The site on this DipZ thioredoxin-like C-terminal domain-containing protein, from unclassified Nitrososphaerota, posed a mixed chemical problem. Its strands presented aliphatic and aromatic side chains among small polar ones, while the adjoining loops offered charged groups and exposed backbone. A nanobody (VHH) had to cover the nonpolar surface without leaving buried polar groups short of partners. All structures and outcomes here came from computational prediction, not measurement, and real binding may differ.

Target sequence, possibly one domain of the protein: MKQDHFYLVGQWKNFSDRMQTVSYNGTIILPYYAKDVHIVAAGSYTDIQILLDGKAIAVNDSGLDLKNGTAHISEHRLYNIVSSEQVGSHILTIIAHQGCQIYTFTFG

Starting nanobody: DVQLVESGGGLVQAGGSLGLSCAASGTITNVLYMGWYRQAPGKQREMVATSLASGSIWYADSAKGRFTISRDNAKNTVYLQMNSLKPEDTAVYYCNYLEALSDDEYASYWGQGTQVTVSS

Backbone model:
Amino acid sequence: MKQDHFYLVGQWKNFSDRMQTVSYNGTIILPYYAKDVHIVAAGSYTDIQILLDGKAIAVNDSGLDLKNGTAHISEHRLYNIVSSEQVGSHILTIIAHQGCQIYTFTFG
Amino acid sequence: DVQLVESGGGLVQAGGSLGLSCAASGTITNVLYMGWYRQAPGKQREMVATSLASGSIWYADSAKGRFTISRDNAKNTVYLQMNSLKPEDTAVYYCNYLEALSDDEYASYWGQGTQVTVSS
Repeated sequence: MKQDHFYLVGQWKNFSDRMQTVSYNGTIILPYYAKDVHIVAAGSYTDIQILLDGKAIAVNDSGLDLKNGTAHISEHRLYNIVSSEQVGSHILTIIAHQGCQIYTFTFG
Repeated sequence: DVQLVESGGGLVQAGGSLGLSCAASGTITNVLYMGWYRQAPGKQREMVATSLASGSIWYADSAKGRFTISRDNAKNTVYLQMNSLKPEDTAVYYCNYLEALSDDEYASYWGQGTQVTVSS
């Protein structure tokens, strides 16, 4: 898993291929330069909440898997979290609820 | 309750330097990051540099090697030293802090902005 430029808050268990929240919530602070952000994630009917640049993510920036700033996580798959009209530099805050497993981030 | 005030902007010749500062009034306890954004005319606001609570620092590619972010926690102040300035750096520069109020409650603070103009 590629974890080079992010910061974890809360308690996380690190595996060879993923990170899993151990506490009630775990938070990822992810600076990036891209148009789209996807995550490969899995869980047992858990979810993530998204802030973009410290604010609730706007509809125009919300990826296909986001509804009202929330993505529901269960299947092990790629989730489309941010889908902006233009490439740009941003900070993504991912608030992952207990049991959420994050494998990798991809950027488009 | 918390107010951020930027200063240090101005007019400078290409190749010159400016130092920006952003002072926070009030108490901020759980800062997840503090950083600088900029917005040029006709463009979207973009992050330029951020200092994460872990101590890690991130720079946009346009800023790498020329800009340095630093902070003074005793003064609740973040700085951006900008060297080798180019006309493309002309923008209003904003500071931004993200505070965690709880496990799932966050507050974002923004300054009013300071104009940086780089003439050729």

Residues are numbered sequentially along each chain, not by an antibody scheme. In the starting model, CDR1 lay over target Ile29 and Ile91, CDR2 centred on target Tyr7 and Pro31, and CDR3 reached target Thr27, Leu51, Gly54 and Ile95. The framework also took part. Binder Tyr37 hydrogen-bonded to target Asp53, and binder Met47 rested on target Pro31, His90 and Ile91 while pairing its backbone with that of target Ser89. Each variant was made from the running best and compared with it.

## Variant 1: Y33H

Y33H, in CDR1, scored far below the starting design. Binder Tyr33 had lain against target Ile29 and Ile91 and hydrogen-bonded to the backbone of target Gly54. Histidine kept only the Ile91 contact, probably because its smaller, more polar ring could not span both the isoleucines and the loop. A new contact between binder Leu32 and target Val9 did not make up the loss.

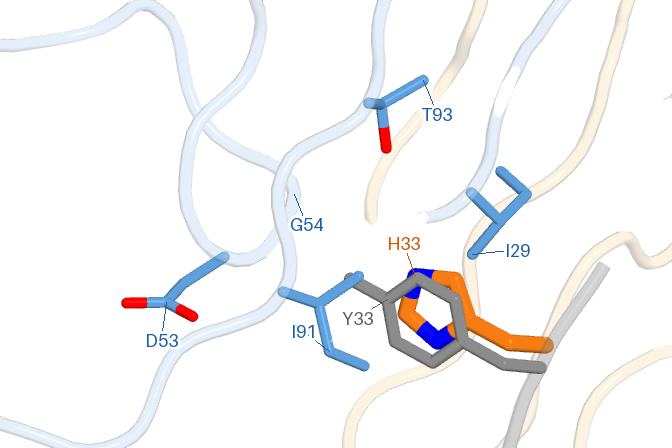
Y33H near target Ile29, Gly54 and Ile91, with the old side chain in gray, the new one in orange and target residues in blue. Throughout, dashed lines are the polar contacts of just the one model drawn; some don't hold up in repeat predictions, and the text doesn't count them.

## Variant 2: L98F

With L98F in CDR3, the nanobody scored above the starting design. Binder Leu98 had only grazed target Gly54 and Thr93, whereas phenylalanine packed against both and also reached target Ile29 and Leu51. The larger ring seemed to fill nonpolar space that leucine had left open. Elsewhere, binder Asp103 gained a backbone hydrogen bond to target Asn25, and binder Trp110 lost contact with target Lys55. This variant became the running best.

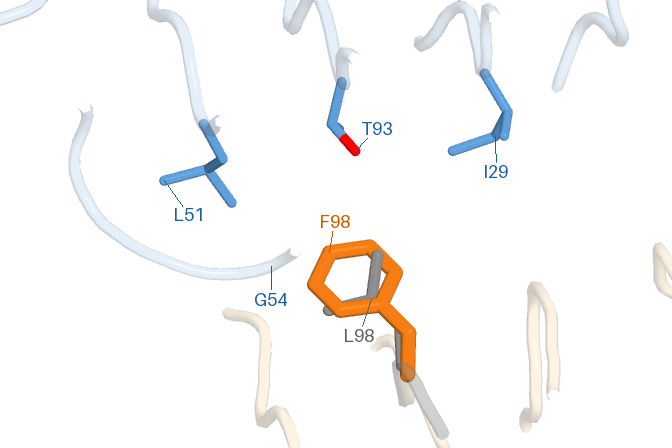
L98F with target Ile29, Leu51, Gly54 and Thr93.

## Variant 3: W58T

The CDR2 mutation W58T scored far below the running best. Binder Trp58 had stretched across target Gln3, His5 and Pro31, but threonine reached only Pro31. A short, branched side chain apparently could not replace the broad face of the indole. Binder Arg45 also came close to target Lys55, a pairing of positive charges that may have added to the cost.

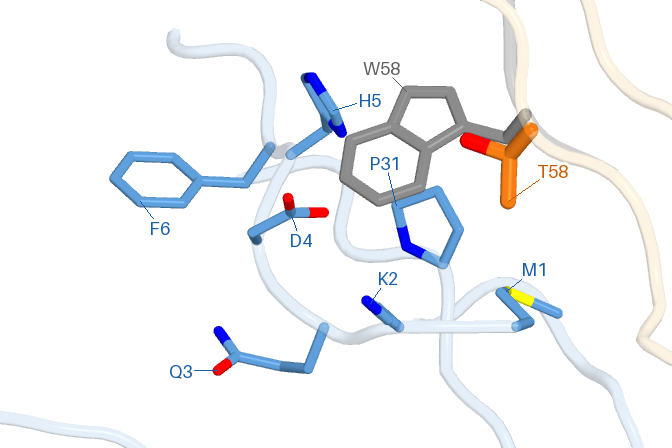
W58T with target Gln3, His5, Pro31 and nearby residues.

## Variant 4: Y33L

Y33L left the design scoring far below the running best. The nanobody could no longer be placed reliably on the target, so no new contacts could be read. Leucine was hydrophobic but lacked the ring and hydroxyl of binder Tyr33, which had engaged target Ile29, Ile91 and the Gly54 backbone. Nonpolar character alone therefore seemed insufficient here.

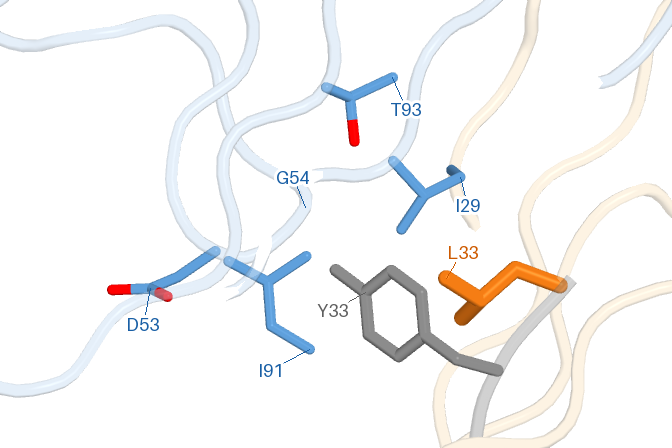
Y33L laid onto the earlier design's pose, near target Ile29, Gly54 and Ile91.

## Variant 5: L32F

The variant carrying L32F in CDR1 scored below the running best. Phenylalanine kept the contacts that binder Leu32 had made with target Val9 and Ile29 and added target Thr27, while binder Asp104 gained a hydrogen bond to target Asn25. These gains did not explain the decline. The rigid ring may simply have fitted this strand surface less comfortably than leucine.

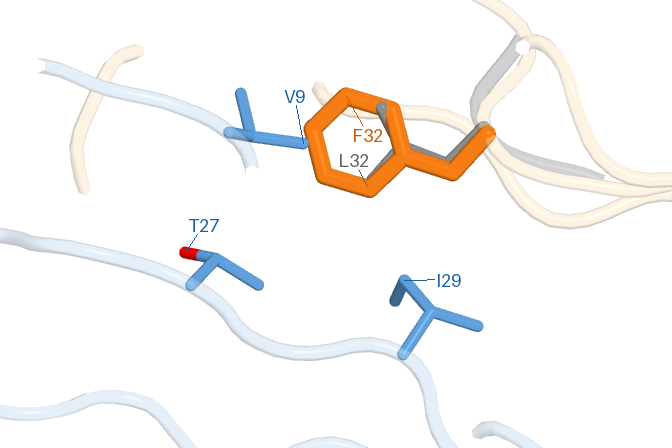
L32F with target Val9, Thr27 and Ile29.

## Variant 6: Y33D

Y33D, which put an acid in CDR1, scored far below the running best. The prediction gave no dependable arrangement of the complex. In the earlier pose, aspartate would have set a negative charge beside target Ile29 and Ile91, where shedding water would be costly. It was also probably too short to reach the target Gly54 backbone as binder Tyr33 had.

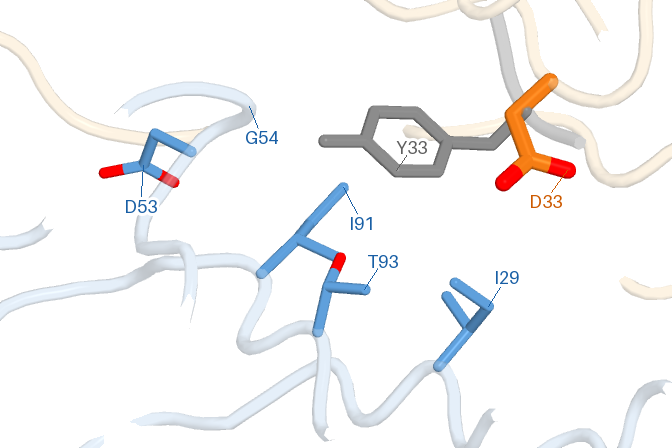
Y33D superimposed on the earlier design's pose, beside target Ile29, Asp53, Gly54 and Ile91.

## Variant 7: I57S and W58S

Together, the CDR2 mutations I57S and W58S scored far below the running best. Binder position 57 lost its faint contact with target Met1, position 58 kept target Pro31 but lost Gln3 and His5, and the nanobody shifted on the target. The effects could not be separated, although the resemblance to W58T suggested that removing the tryptophan contributed.

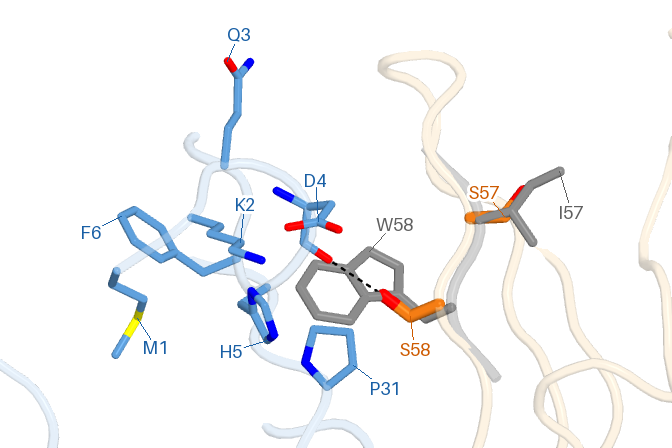
I57S and W58S with target Met1, Gln3, His5 and Pro31.

## Variant 8: Y33R and F98W

Combining Y33R in CDR1 with F98W in CDR3 gave a variant that scored far below the running best. No trustworthy pose emerged. Binder Tyr33 and Phe98 had both contacted target Ile29 and Gly54, so the mutations brought a positive charge and a bulkier ring to the same largely nonpolar patch. Either could have disrupted it, and tryptophan could not be judged separately.

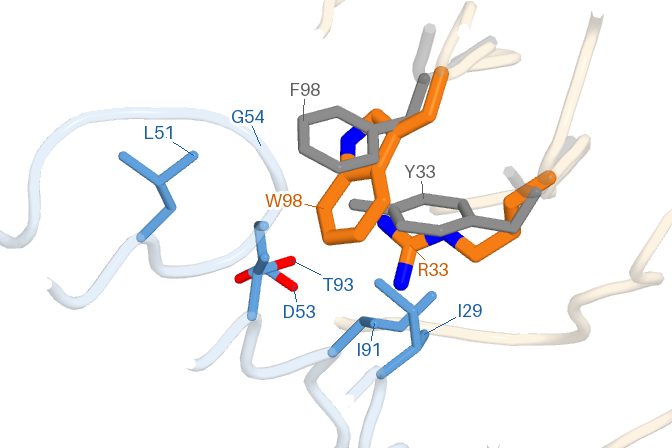
Y33R and F98W laid onto the earlier design's pose, with target Ile29, Leu51, Gly54, Ile91 and Thr93.

## Variant 9: W58Y and F98Y

W58Y in CDR2 and F98Y in CDR3, made together, scored far below the running best. Both positions stayed aromatic, yet the nanobody's placement became too uncertain to assign contacts. Binder Tyr58 might have covered less of target Gln3, His5 and Pro31 than tryptophan had, or binder Tyr98 might have pushed a hydroxyl against target Ile29 and Leu51. Neither explanation was tested alone.

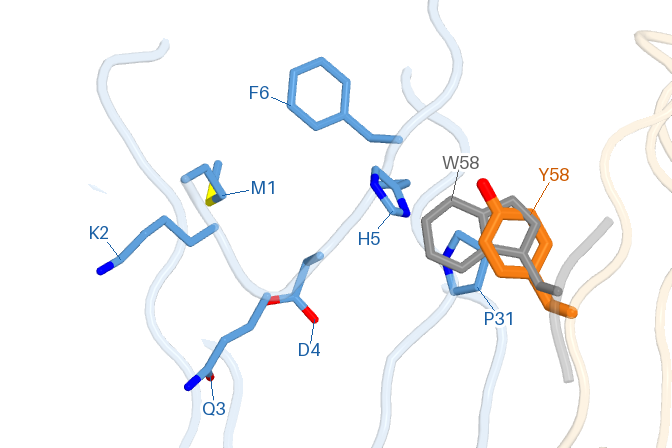
W58Y beside target Gln3, His5 and Pro31.

## Variant 10: A53G

A53G, in CDR2, scored above the running best. Binder Ala53 had rested against target Tyr7, while glycine only brushed it, so the contacts did not account for the gain. Removing the methyl group may have eased crowding or let the loop adopt a more favorable backbone shape. A53G was carried forward alongside L98F.

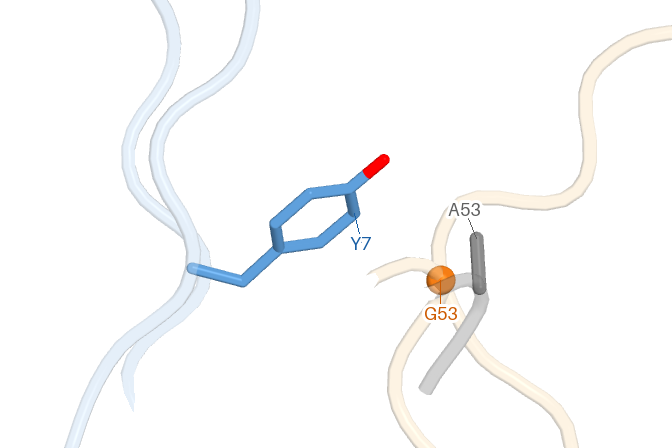
A53G next to target Tyr7.

## Variant 11: E99R and S108N

The CDR3 pair E99R and S108N scored above the running best. Binder Ser108 had simply lain against target Gly54. Asparagine kept that contact and hydrogen-bonded to the backbone of target Asp53 and Gly54, a natural role for an amide beside an exposed loop. Binder position 99 had no stable target contact before or after its charge reversal, and binder Phe98 lost touch with target Ile29.

The new hydrogen bonds offered a plausible explanation, but an indirect effect of E99R could not be excluded. Both mutations joined the running best.

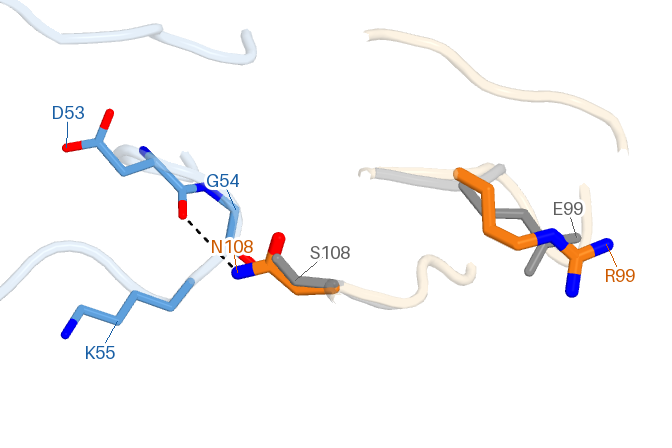
E99R and S108N with target Asp53, Gly54 and Lys55.

## Variant 12: N108Y

After N108Y, the design scored far below the running best. Tyrosine leaned on target Gly54 and Lys55 but gave up the hydrogen bonds that binder Asn108 had made to the backbone of target Asp53 and Gly54. This loop appeared to suit a compact polar partner better than a large ring.

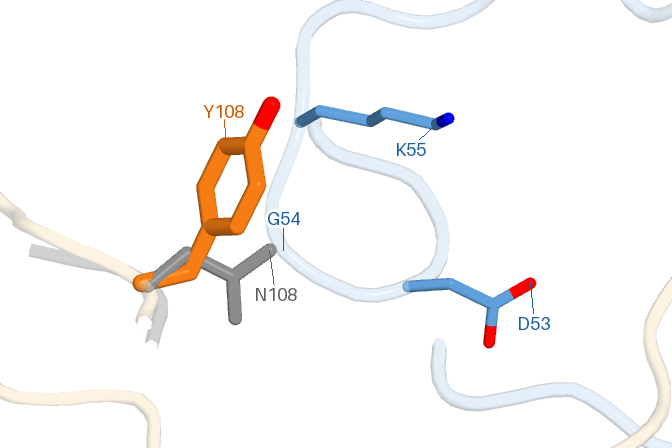
N108Y beside target Asp53, Gly54 and Lys55.

## Variant 13: L52P

Introducing proline into CDR2 with L52P produced a variant that scored far below the running best. Binder Leu52 had touched target Phe6, Tyr7 and Pro31, and proline retained only Tyr7. Binder Ser54 also came away from target Tyr7, and binder Asn108 lost its hydrogen bond to the target Gly54 backbone. These wider losses suggested that proline's constrained backbone disturbed the seating of the nanobody as well as removing local packing.

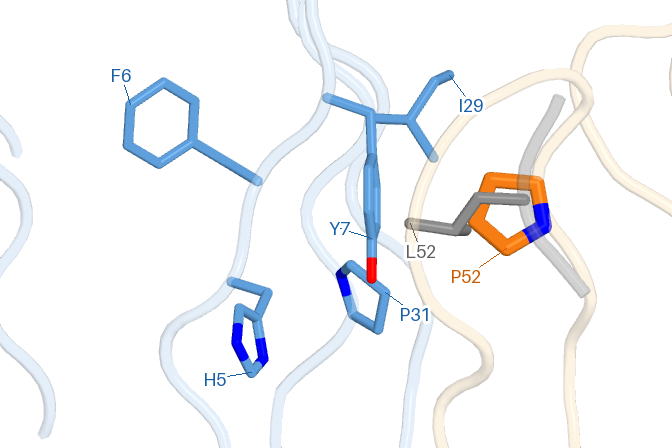
L52P with target Phe6, Tyr7, Pro31 and their neighbors.

## Variant 14: D103Q

D103Q, in CDR3, scored about level with the running best and was not kept. The backbone hydrogen bond from binder Asp103 to target Asn25 gave way to packing between glutamine and target Tyr24. The exchange may have been roughly even, or this position may have contributed little.

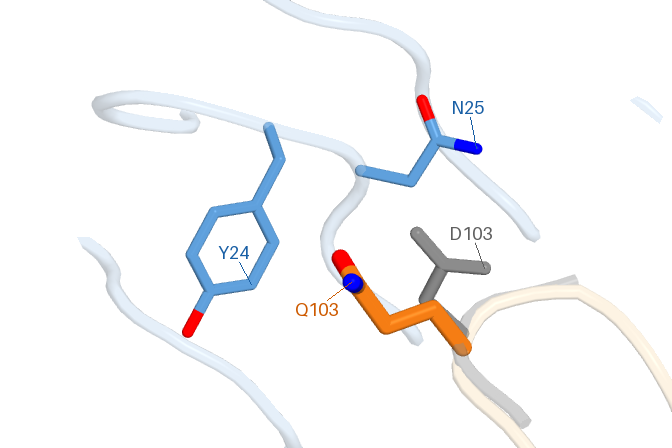
D103Q with target Tyr24 and Asn25.

## Variant 15: S54D

The CDR2 mutation S54D scored much the same as the running best, which stayed in place. Serine and aspartate both rested against target Tyr7. The added charge found no new partner and caused no evident harm, perhaps because it could remain in water.

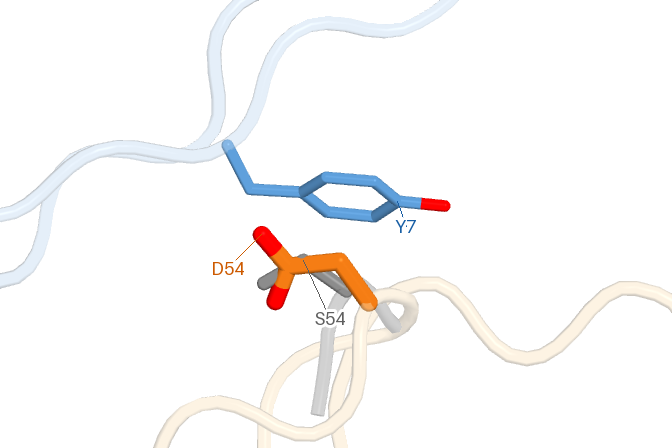
S54D beside target Tyr7.

## Variant 16: G53E

With G53E in CDR2, the design scored below the running best. Where binder Gly53 had hardly met target Tyr7, glutamate packed against it and formed a hydrogen bond, so the contacts alone did not explain the result. Glycine had now outscored both alanine and glutamate, suggesting that room or backbone freedom mattered more here than direct contact.

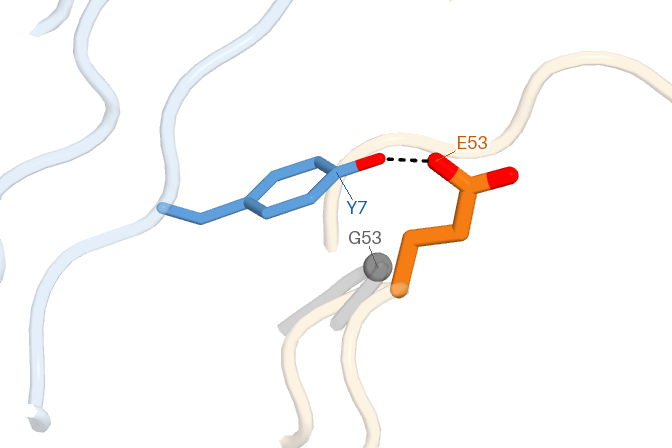
G53E with target Tyr7.

## Variant 17: N30G and Y106F

N30G in CDR1 and Y106F in CDR3 together scored on a par with the running best and were not carried forward. Binder position 30 made no lasting target contact in either form. At binder position 106, phenylalanine stayed against target Ile95 but lost tyrosine's hydrogen bond to target Thr27 and its contact with target Leu51. Those interactions seemed dispensable, unless N30G had offset their loss.

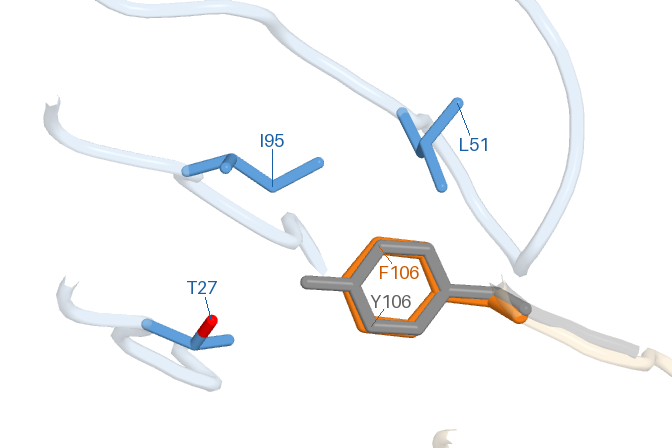
Y106F with target Thr27, Leu51 and Ile95.

## The final design

The overall best was variant 11, which carried A53G, L98F, E99R and S108N. It scored far above the starting design, and its interface was predicted with confidence, although binder Lys64 sat near the like charge of target Lys2.

Final nanobody: DVQLVESGGGLVQAGGSLGLSCAASGTITNVLYMGWYRQAPGKQREMVATSLGSGSIWYADSAKGRFTISRDNAKNTVYLQMNSLKPEDTAVYYCNYFRALSDDEYANYWGQGTQVTVSS

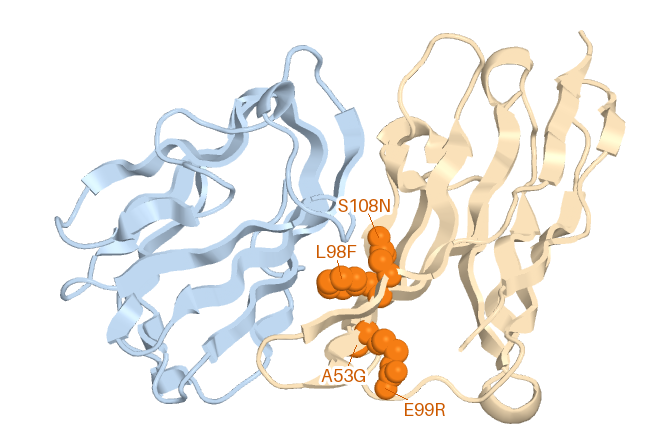
The whole final complex, with the target in pale blue, the binder in pale orange and side chains that differ from the start as orange spheres.

## What the target wanted from a binder

The predictions favored aromatic coverage of the strand surface around target Ile29, Leu51, Ile91 and Thr93. Binder Tyr33 supplied both a ring and a hydrogen bond to the target Gly54 backbone, and phenylalanine outscored leucine at binder position 98. Around target Pro31, they favored the broad indole of binder Trp58 and the aliphatic side chain of binder Leu52. Smaller residues were preferred elsewhere: leucine over phenylalanine at binder position 32, glycine at 53, and at 108 an asparagine, introduced with Arg99, that could bond to the target's loop backbone. Binder Tyr37, Met47 and Thr50 also formed part of the interface but were never varied.

Binder positions 54 and 103 tolerated the polar substitutions tried, and 30 and 106 tolerated a joint change. The predictions weighed against replacing binder Tyr33, shrinking Trp58, putting proline at 52, or adding bulk at 32, 53 or 108, even when the larger side chain made new contacts.